# Designing an antibody Fv against sensor protein CitS

Our target is sensor protein CitS: AQTHEFSNKLNTISGFLQLGKIDEAVDFIQKERKIQQEWIHFFIERVNDPTVSAVLLGKISQAQELGIDVDIDPSSQLLTPLQERQQELLVTMIGNLLENAFDALLASGIENKKIYISFTDMGDDFIFEVEDNGPGIPPQLMESIFEEGFSTKEGTHRGFGLALVKKAVHELGGAIFLEEGELGGACFVLTIPKHE

We start from this Fv, numbered sequentially along each chain: VH: EVQLVESGGGLVQPGGSLRLSCAASGFTFSNYAIHWVRQAPGKGLEWVARISWSGGYTRYADSVKGRFTISADTSKNTAYLQMNSLRAEDTAVYYCARGGFRYPLDYWGQGTLVTVSS VL: DIQMTQSPSSLSASVGDRVTITCRASQSIYSYVAWYQQKPGKAPKLLIYAASSLESGVPSRFSGSRSGTDFTLTISSLQPEDFATYYCQQYYRWPLTFGQGTKVEIK

Here is the predicted structure of the unmutated complex.
Amino acid sequence: AQTHEFSNKLNTISGFLQLGKIDEAVDFIQKERKIQQEWIHFFIERVNDPTVSAVLLGKISQAQELGIDVDIDPSSQLLTPLQERQQELLVTMIGNLLENAFDALLASGIENKKIYISFTDMGDDFIFEVEDNGPGIPPQLMESIFEEGFSTKEGTHRGFGLALVKKAVHELGGAIFLEEGELGGACFVLTIPKHE
Amino acid sequence: EVQLVESGGGLVQPGGSLRLSCAASGFTFSNYAIHWVRQAPGKGLEWVARISWSGGYTRYADSVKGRFTISADTSKNTAYLQMNSLRAEDTAVYYCARGGFRYPLDYWGQGTLVTVSS
Amino acid sequence: DIQMTQSPSSLSASVGDRVTITCRASQSIYSYVAWYQQKPGKAPKLLIYAASSLESGVPSRFSGSRSGTDFTLTISSLQPEDFATYYCQQYYRWPLTFGQGTKVEIK
Repeated sequence: AQTHEFSNKLNTISGFLQLGKIDEAVDFIQKERKIQQEWIHFFIERVNDPTVSAVLLGKISQAQELGIDVDIDPSSQLLTPLQERQQELLVTMIGNLLENAFDALLASGIENKKIYISFTDMGDDFIFEVEDNGPGIPPQLMESIFEEGFSTKEGTHRGFGLALVKKAVHELGGAIFLEEGELGGACFVLTIPKHE
Repeated sequence: EVQLVESGGGLVQPGGSLRLSCAASGFTFSNYAIHWVRQAPGKGLEWVARISWSGGYTRYADSVKGRFTISADTSKNTAYLQMNSLRAEDTAVYYCARGGFRYPLDYWGQGTLVTVSS
Repeated sequence: DIQMTQSPSSLSASVGDRVTITCRASQSIYSYVAWYQQKPGKAPKLLIYAASSLESGVPSRFSGSRSGTDFTLTISSLQPEDFATYYCQQYYRWPLTFGQGTKVEIK
């Protein structure tokens, strides 16, 4: 659903540009004014994959609407080309990790909601990390949060999206795991081998 | 040319405080993080802390958490390590290094000596 | 914390020898390993990143490899300027951790 909505926005921009309607494309982008200009510049420089850039920009815009402050580690980069299947599944996994963080923060009642995103291609694996300052994951739940249909009784949906992420990353030969973060919440880490 | 220059080391008594500086130049500061790594005399390397330039995102080794604070002033291209409640085991050469999230420490300063002794 | 167990702690070799230094991670860290050279009185210098990628300006006699959680730094033909202490380091998880170092002495 997130990828489909974003694809529609990209198709609209592409349509304006293909018709030579530059002012209309700019106006459309400005109406999406929730996207910060510095983020666009960062992604042009640090992320070679336009589909991954689009998902991240869309999620940053969504976070702004929700009152969630999002930062990305400035040393993050994704310059290594993704295979088509890697791109498809990575987009899905990024979206689900960020939606889980949104849901946890919104359910928590925490005043100063924050997400920190980091990613790298500086090894044989791609690594993505999503950290929030929410309530975190109790140790006794760490194995069960990846099970299909898992939910806490407070209505958090971390387990549903996380089961999908675990399935997707396993198809790519990678892994997902939880780290203890500096923000006091959950820190999910994806690892994806560049080659199989 | 990438340069990192540490300063502020010296002799300090246990329980005392000291602030180290790391002046950075020759690279786009917003694209990297600054780390502190220390080396006790005759010993190996120990990572201490890091800060991102743009986000204020910090991480600390457990041995210094609550006592040390890393900060940055982007207008001066300088990172700082405020060291409080110093102990004898904090005696080391302190290096600043350029790195980031899952990124190697590709440039290092020459280090500044901190000695914690009565 | 991820332990990086480096061996040997020291070695002596002649100019021209092939030198191998080994580092074992206490858990999977994929290829997120760097190797540093530190000469006496100097700061460490990055040699290898991503387990096997040679940093710019580093002589081609240095190489790195990975087998599971075992990582190796190789100097194919030791030169007099290679007298130094070598450290492996994982940059996969916080906190960043280093091996204890290997001192290479020229006979």

Every structure and binding effect we discuss is a computed prediction, and none has been measured.

## 1. Candidate at VH 33, VL 55 and VL 93

After VH Ala33Tyr, VL Glu55Gln and VL Arg93Ser, the predicted interface is plausibly far more stable. The starting Fv cannot be placed reliably on CitS, but now VH Tyr33, in CDR-H1, rests against target Asp73 and hydrogen-bonds to it. Neither new VL residue holds a contact, so we might suspect the tyrosine, though its effect is not isolated. This candidate becomes the template, our best design so far and the base for further substitutions.

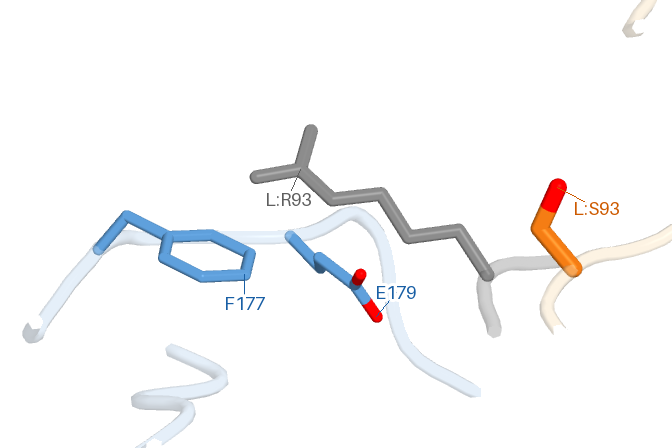
VL Arg93Ser is shown with target Phe177 and Glu179, with the old side chain gray, the new one orange and target residues blue. These views use one predicted model apiece and draw its polar contacts as dashes; a bond that most other predictions lack is treated as absent in the text.

## 2. Candidate at VH 33

The computed ranking places VH Tyr33His above the template. Histidine keeps the packing and the hydrogen bond at target Asp73. Meanwhile VH Ser54 reaches target Pro74, and VH Arg59 hydrogen-bonds to the backbone of target Glu180. Perhaps the smaller ring satisfies the aspartate while letting CDR-H2 settle closer. Here we can credit a single substitution, and we keep it.

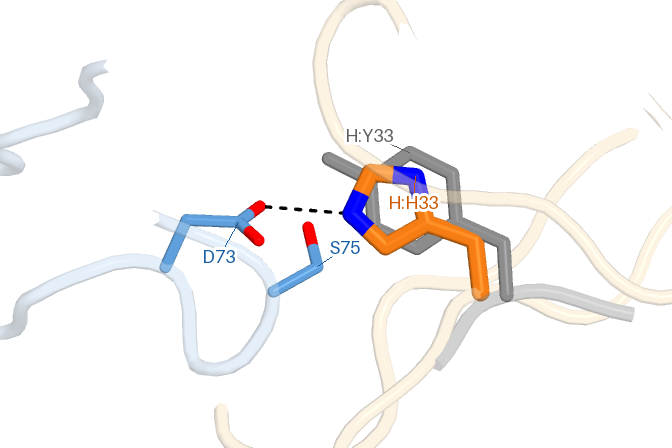
VH Tyr33His is shown with target Asp73 and Ser75.

## 3. Candidate at VH 33, VH 54 and VL 55

If the binder takes on VH His33Ala, VH Ser54Arg and VL Gln55Glu, its predicted engagement will likely be greatly impaired. Alanine gives up the hold on target Asp73, and VH Arg50 switches to that aspartate, abandoning target Glu182. VH Tyr57 and Arg59 lose contacts too. The new VH Arg54 lies against target Trp39 and Asp71, apparently without compensating. The template stands.

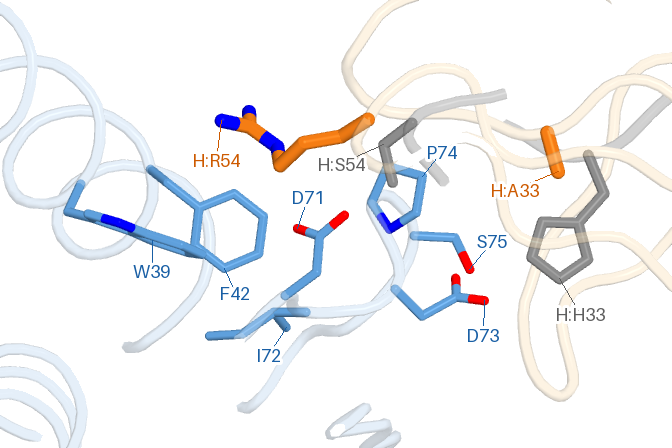
VH Ser54Arg and His33Ala appear with target residues including Trp39, Asp71, Asp73 and Pro74.

## 4. Candidate at VH 33, 103 and 105

With VH His33Ala, Tyr103Trp and Leu105Phe, the modelled binder appears to bind far less tightly. In the template, VH His33 holds target Asp73 and VH Tyr103 leans on target Met122. Now there is no dependable placement to inspect. The missing histidine is the link to the previous candidate, although the CDR-H3 changes could contribute. We keep none of them.

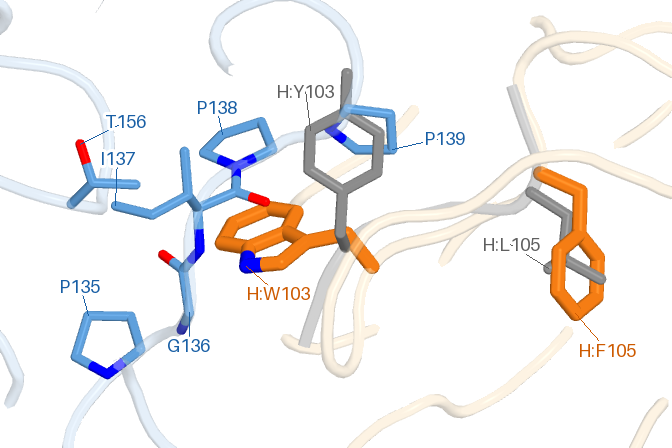
VH Tyr103Trp and Leu105Phe appear with target Pro135 to Pro139 and Thr156, the old binder overlaid on the new pose.

## 5. Candidate at VH 33, VL 50 and VL 55

After VH His33Ala, VL Ala50Lys and VL Gln55Glu, the computed interface is plausibly much less stable. Again the placement is uncertain. VL Ala50 only grazes target Met122 and Gly123, and we cannot tell how lysine would fit there. But notice that three large setbacks share VH His33Ala, which suggests that the contact with target Asp73 helps anchor the Fv. The template is unchanged.

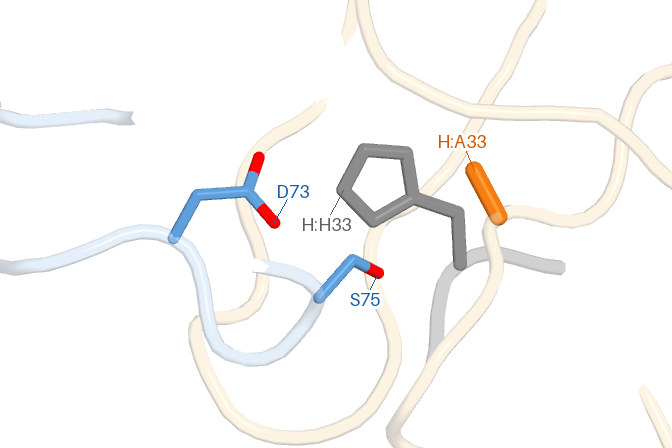
VH His33Ala is drawn with target Asp73 and Ser75.

## 6. Candidate at VH 30 and 59

The prediction puts VH Ser30His with VH Arg59Lys below the template. Either residue at VH 30 just brushes target Pro74, so look at CDR-H2. VH Arg59 makes a salt bridge to target Glu182 and a hydrogen bond to the Glu180 backbone, whereas lysine retains only the packing against Glu182. Arginine's broad guanidinium group may offer more than charge alone. Despite new backbone hydrogen bonds elsewhere, we leave this pair behind.

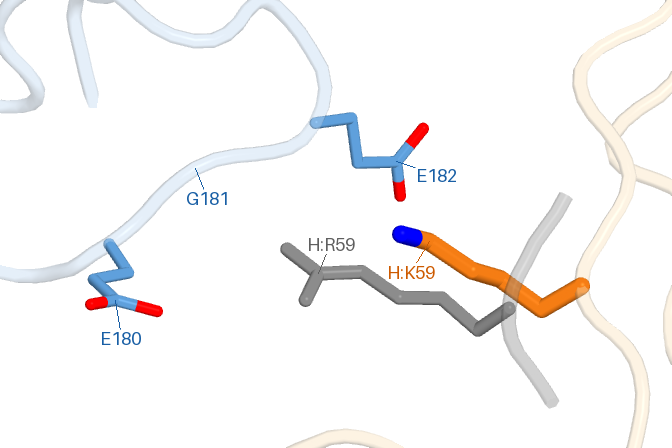
VH Arg59Lys is shown with target Glu180, Gly181 and Glu182.

## 7. Candidate at VL 91 and 96

If we introduce VL Tyr91His and Leu96Tyr, engagement is expected to be enhanced. Neither CDR-L3 position had a lasting contact before, and now VL His91 merely skims target Met122. The gains turn up on the other chain, where VH Tyr103 packs against target Ser75 and hydrogen-bonds to its backbone and to target Gln77. The pair may therefore act indirectly, by positioning CDR-H3. Both enter the template.

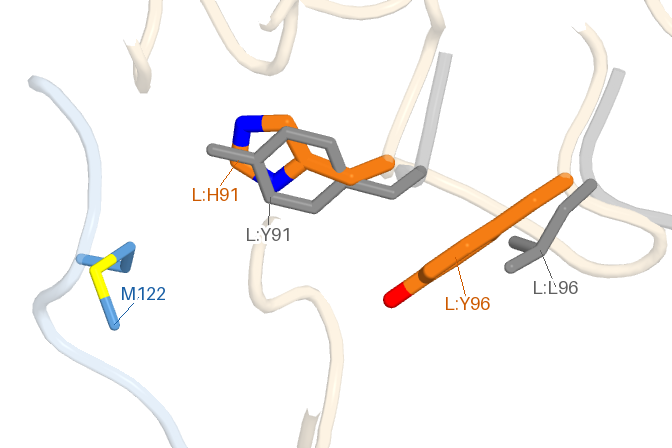
VL Tyr91His and Leu96Tyr appear with target Met122.

## 8. Candidate at VH 53, VL 55 and VL 94

With VH Trp53Pro, VL Gln55Glu and VL Trp94Arg, the binder is predicted to bind about as tightly as before. The first two positions make no stable contact either way. VL Trp94 hardly reached target Glu182, while arginine forms salt bridges with both Glu182 and Glu129. That looks attractive on an acidic surface, and the contacts do not explain why it brings no net gain. We stay with the template.

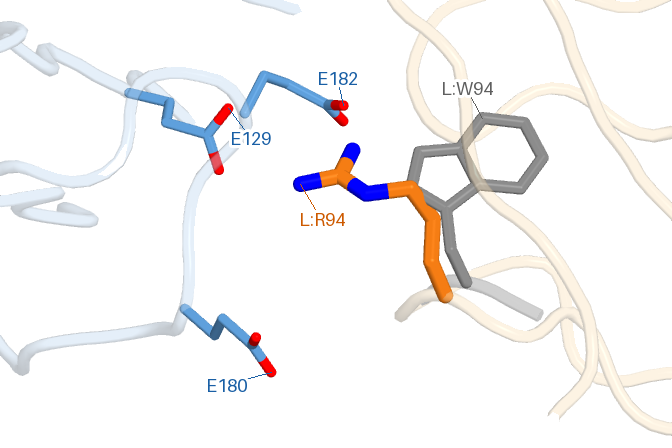
VL Trp94Arg is drawn with target Glu129, Glu180 and Glu182.

## 9. Candidate at VH 31, VH 33, VH 100 and VL 30

After VH Asn31Trp, His33Thr and Gly100Tyr, plus VL Tyr30Ser, the modelled interface is plausibly far less stable. The Fv sits differently, with VH Trp31 on target Met142, VH Tyr100 on target Pro139 and VL Ser30 on target Gly109. Gone are the histidine's bond to target Asp73 and the VL tyrosine's packing against target Asp125 and Thr191. Lost anchors or added bulk could be responsible, and we discard the set.

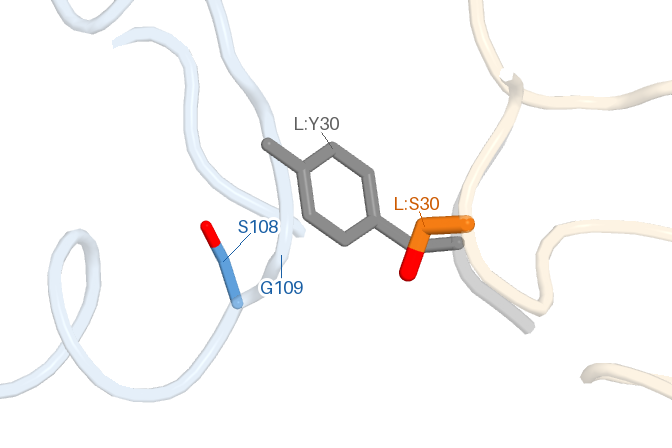
VL Tyr30Ser appears with target Ser108 and Gly109, the old binder overlaid on the new pose.

## 10. Candidate at VH 102, VH 103, VL 30 and VL 94

Computation ranks VH Arg102Ile and Tyr103Leu, together with VL Tyr30Ser and Trp94Tyr, below the template. Isoleucine still touches target Ile127 but cannot replace arginine's salt bridges to target Glu129 and Glu179. Likewise, leucine stays on target Met122 but drops the hydrogen bonds to target Ser75 and Gln77. VL Ser30 trades ring packing for a hydrogen bond to target Asp125. These losses probably add up, and nothing carries forward.

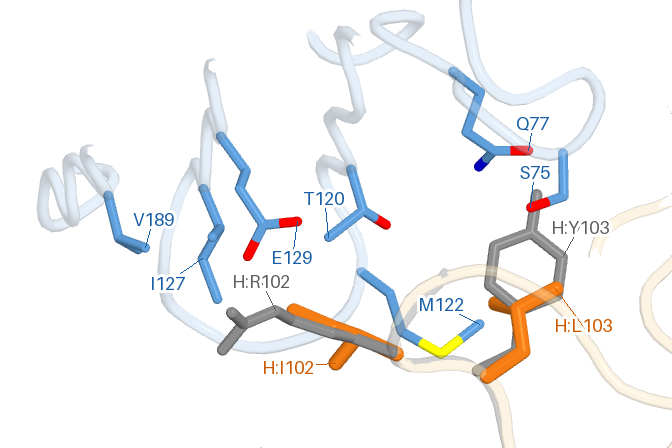
VH Arg102Ile and Tyr103Leu appear with target residues including Ser75, Gln77, Met122, Ile127 and Glu129.

## 11. Candidate at VH 53, VH 103, VH 105 and VL 96

If the binder takes on VH Trp53Pro, Tyr103Trp and Leu105Phe, with VL Tyr96Leu, its predicted engagement will likely be slightly enhanced. Of these residues, only VH Trp103 consistently meets CitS. It covers target Ser75 and Met122 without the tyrosine's hydrogen bonds. A broad ring may suit methionine, but the contacts offer no clear explanation. We adopt all four. Since both CDR-H3 substitutions were also in candidate 4, suspicion there falls further on VH His33Ala.

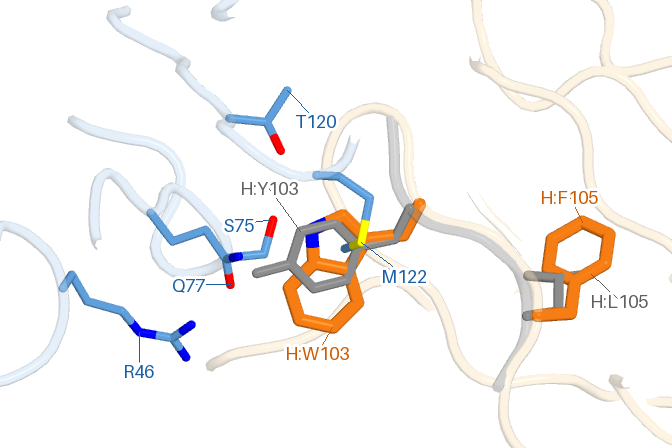
VH Tyr103Trp and Leu105Phe appear with target residues including Ser75, Gln77 and Met122.

## 12. Candidate at VH 107 and VL 55, 93 and 96

With VH Tyr107Ser and VL Gln55Glu, Ser93Tyr and Leu96Arg, the modelled binder appears to bind a little more tightly. None of these positions grips CitS before or after, although VL Tyr93 now grazes target Glu179. Elsewhere, VL Ala50 settles against target Met122. The small benefit may be indirect, and we take the whole set into the template.

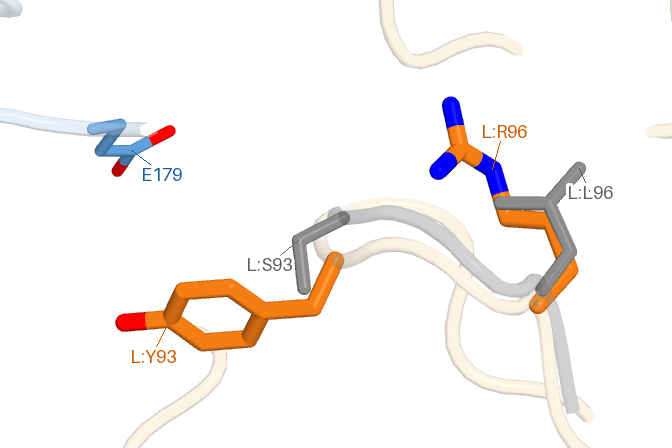
VL Ser93Tyr and Leu96Arg are shown with target Glu179.

## 13. Candidate at VH 55, VL 50 and VL 93

After VH Gly55Lys, VL Ala50Asp and VL Tyr93Ser, the predicted interface is plausibly less stable. The lysine adds a salt bridge to target Asp71, where glycine made no contact. VL Asp50, however, gives up alanine's packing against target Met122. Although it hydrogen-bonds to the backbone of target Asp124, it also brings two negative charges together. That repulsion may outweigh the gains, and we retain the template.

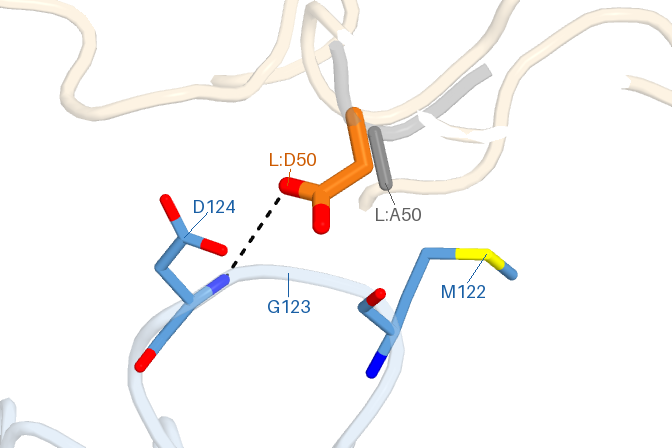
VL Ala50Asp is drawn with target Met122, Gly123 and Asp124.

## 14. Candidate at VH 30, VH 59, VH 102 and VL 30

The computed ranking places VH Ser30Val, Arg59Asp and Arg102Asn, with VL Tyr30Gln, far below the template. No reliable binding arrangement remains. Consider what has been removed: the arginines that paired with target Glu182, Glu129 and Glu179, and the ring that lay on target Asp125 and Thr191. Poorer charge complementarity is a reasonable inference, though we cannot divide the blame. We drop all four.

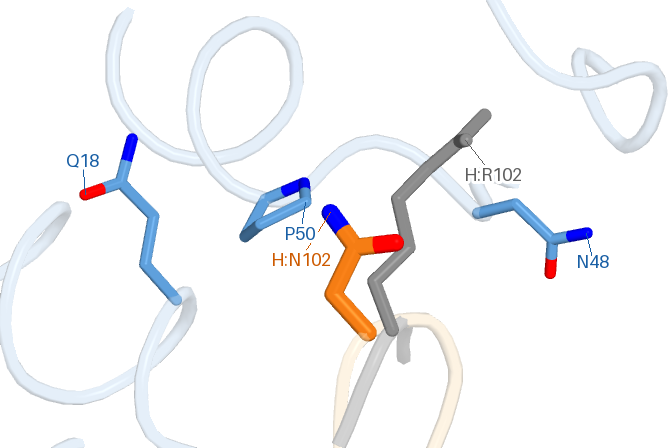
VH Arg102Asn appears with target Gln18, Asn48 and Pro50, the old binder overlaid on the new pose.

## 15. Candidate at VL 50, 53 and 93

If we make VL Ala50Asp, Ser53Arg and Tyr93Ser, engagement is expected to be severely impaired. The aspartate again leaves target Met122 and sits beside target Asp124. VL Arg53 gains a hydrogen bond to the target's Met122 backbone but approaches its positive Lys194. Across the interface, VH Arg59 loses its salt bridge to target Glu182. Two like-charge encounters and that loss may together account for the drop. The template holds.

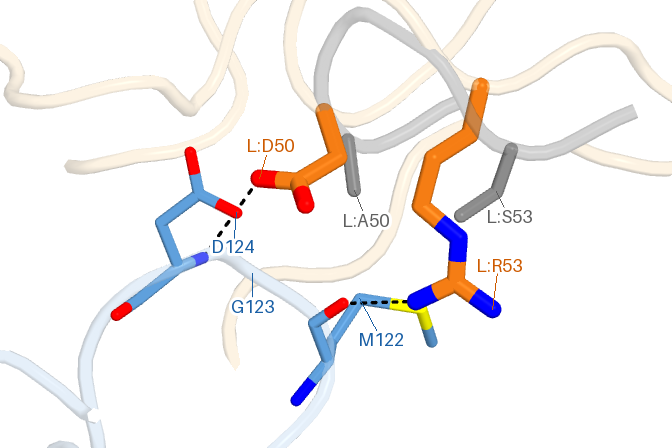
VL Ala50Asp and Ser53Arg appear with target Met122, Gly123 and Asp124.

## 16. Candidate at VH 31, 55 and 101 and VL 53 and 93

With VH Asn31Asp, Gly55His and Phe101Tyr, plus VL Ser53Lys and Tyr93Ser, the binder is predicted to bind slightly more tightly. VH Tyr101 preserves phenylalanine's packing across target Ser118, Phe119, Thr120, Ile127 and Glu129, and adds a hydrogen bond to that glutamate. VH His55 gains packing against target Asp71 and Tyr116, while contact with target Pro74 loosens. VL Lys53 bonds to the target's Met122 backbone, though close to its Lys194. No single substitution can claim the gain, and we keep them all.

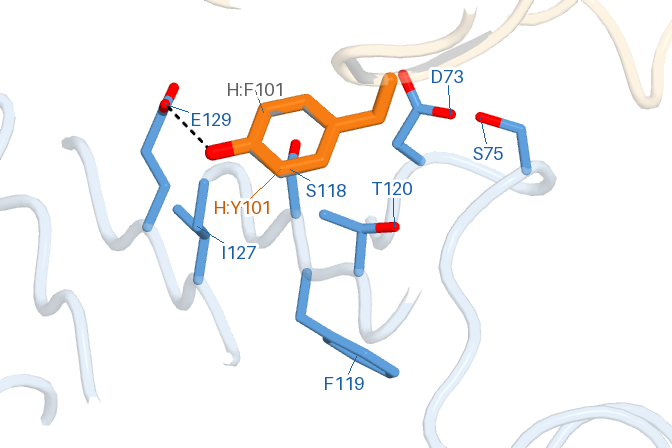
VH Phe101Tyr appears with target residues including Ser118, Phe119, Thr120, Ile127 and Glu129.

## What CitS wants from a binder

Candidate 16 is our best design overall, with a confidently modelled interface and far better predicted binding than the start.

Here is its sequence: VH: EVQLVESGGGLVQPGGSLRLSCAASGFTFSDYHIHWVRQAPGKGLEWVARISPSHGYTRYADSVKGRFTISADTSKNTAYLQMNSLRAEDTAVYYCARGGYRWPFDSWGQGTLVTVSS VL: DIQMTQSPSSLSASVGDRVTITCRASQSIYSYVAWYQQKPGKAPKLLIYAASKLESGVPSRFSGSRSGTDFTLTISSLQPEDFATYYCQQHYSWPRTFGQGTKVEIK

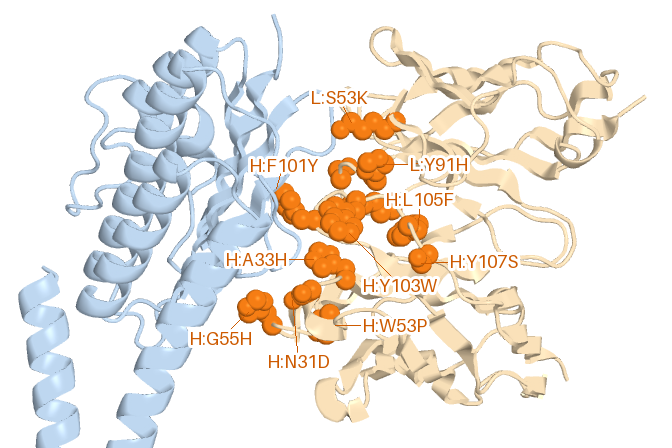
The whole final complex shows the target in pale blue and the binder in pale orange, with side chains that differ from the start as orange spheres.

So what should we take away? The predictions favor a hydrogen-bonding ring at VH 33 against target Asp73, with histidine preferred to tyrosine. That is our only isolated comparison, so the rest is inferred from grouped substitutions and contacts.

They also favor arginines facing the target's glutamates: VH Arg50 and Arg59 at Glu182, and VH Arg102 at Glu129 and Glu179. Aromatic rings supply much of the packing. VH Tyr101 lies across the target's strands, VH His55 and Tyr57 meet target Tyr116, and VL Tyr30, Tyr32 and Tyr92 cover the region around target Asp125 and Ile127. Target Met122 is surrounded by the uncharged VH Trp103, VH Pro104, VL Tyr49 and VL Ala50.

The predictions argue against a small side chain at VH 33, replacing the arginines at VH 59 or 102, removing the ring at VL 30, or putting an acid at VL 50 beside target Asp124. Extra salt bridges do not guarantee a gain, and the favored designs preserve these anchors while refining the fit around them.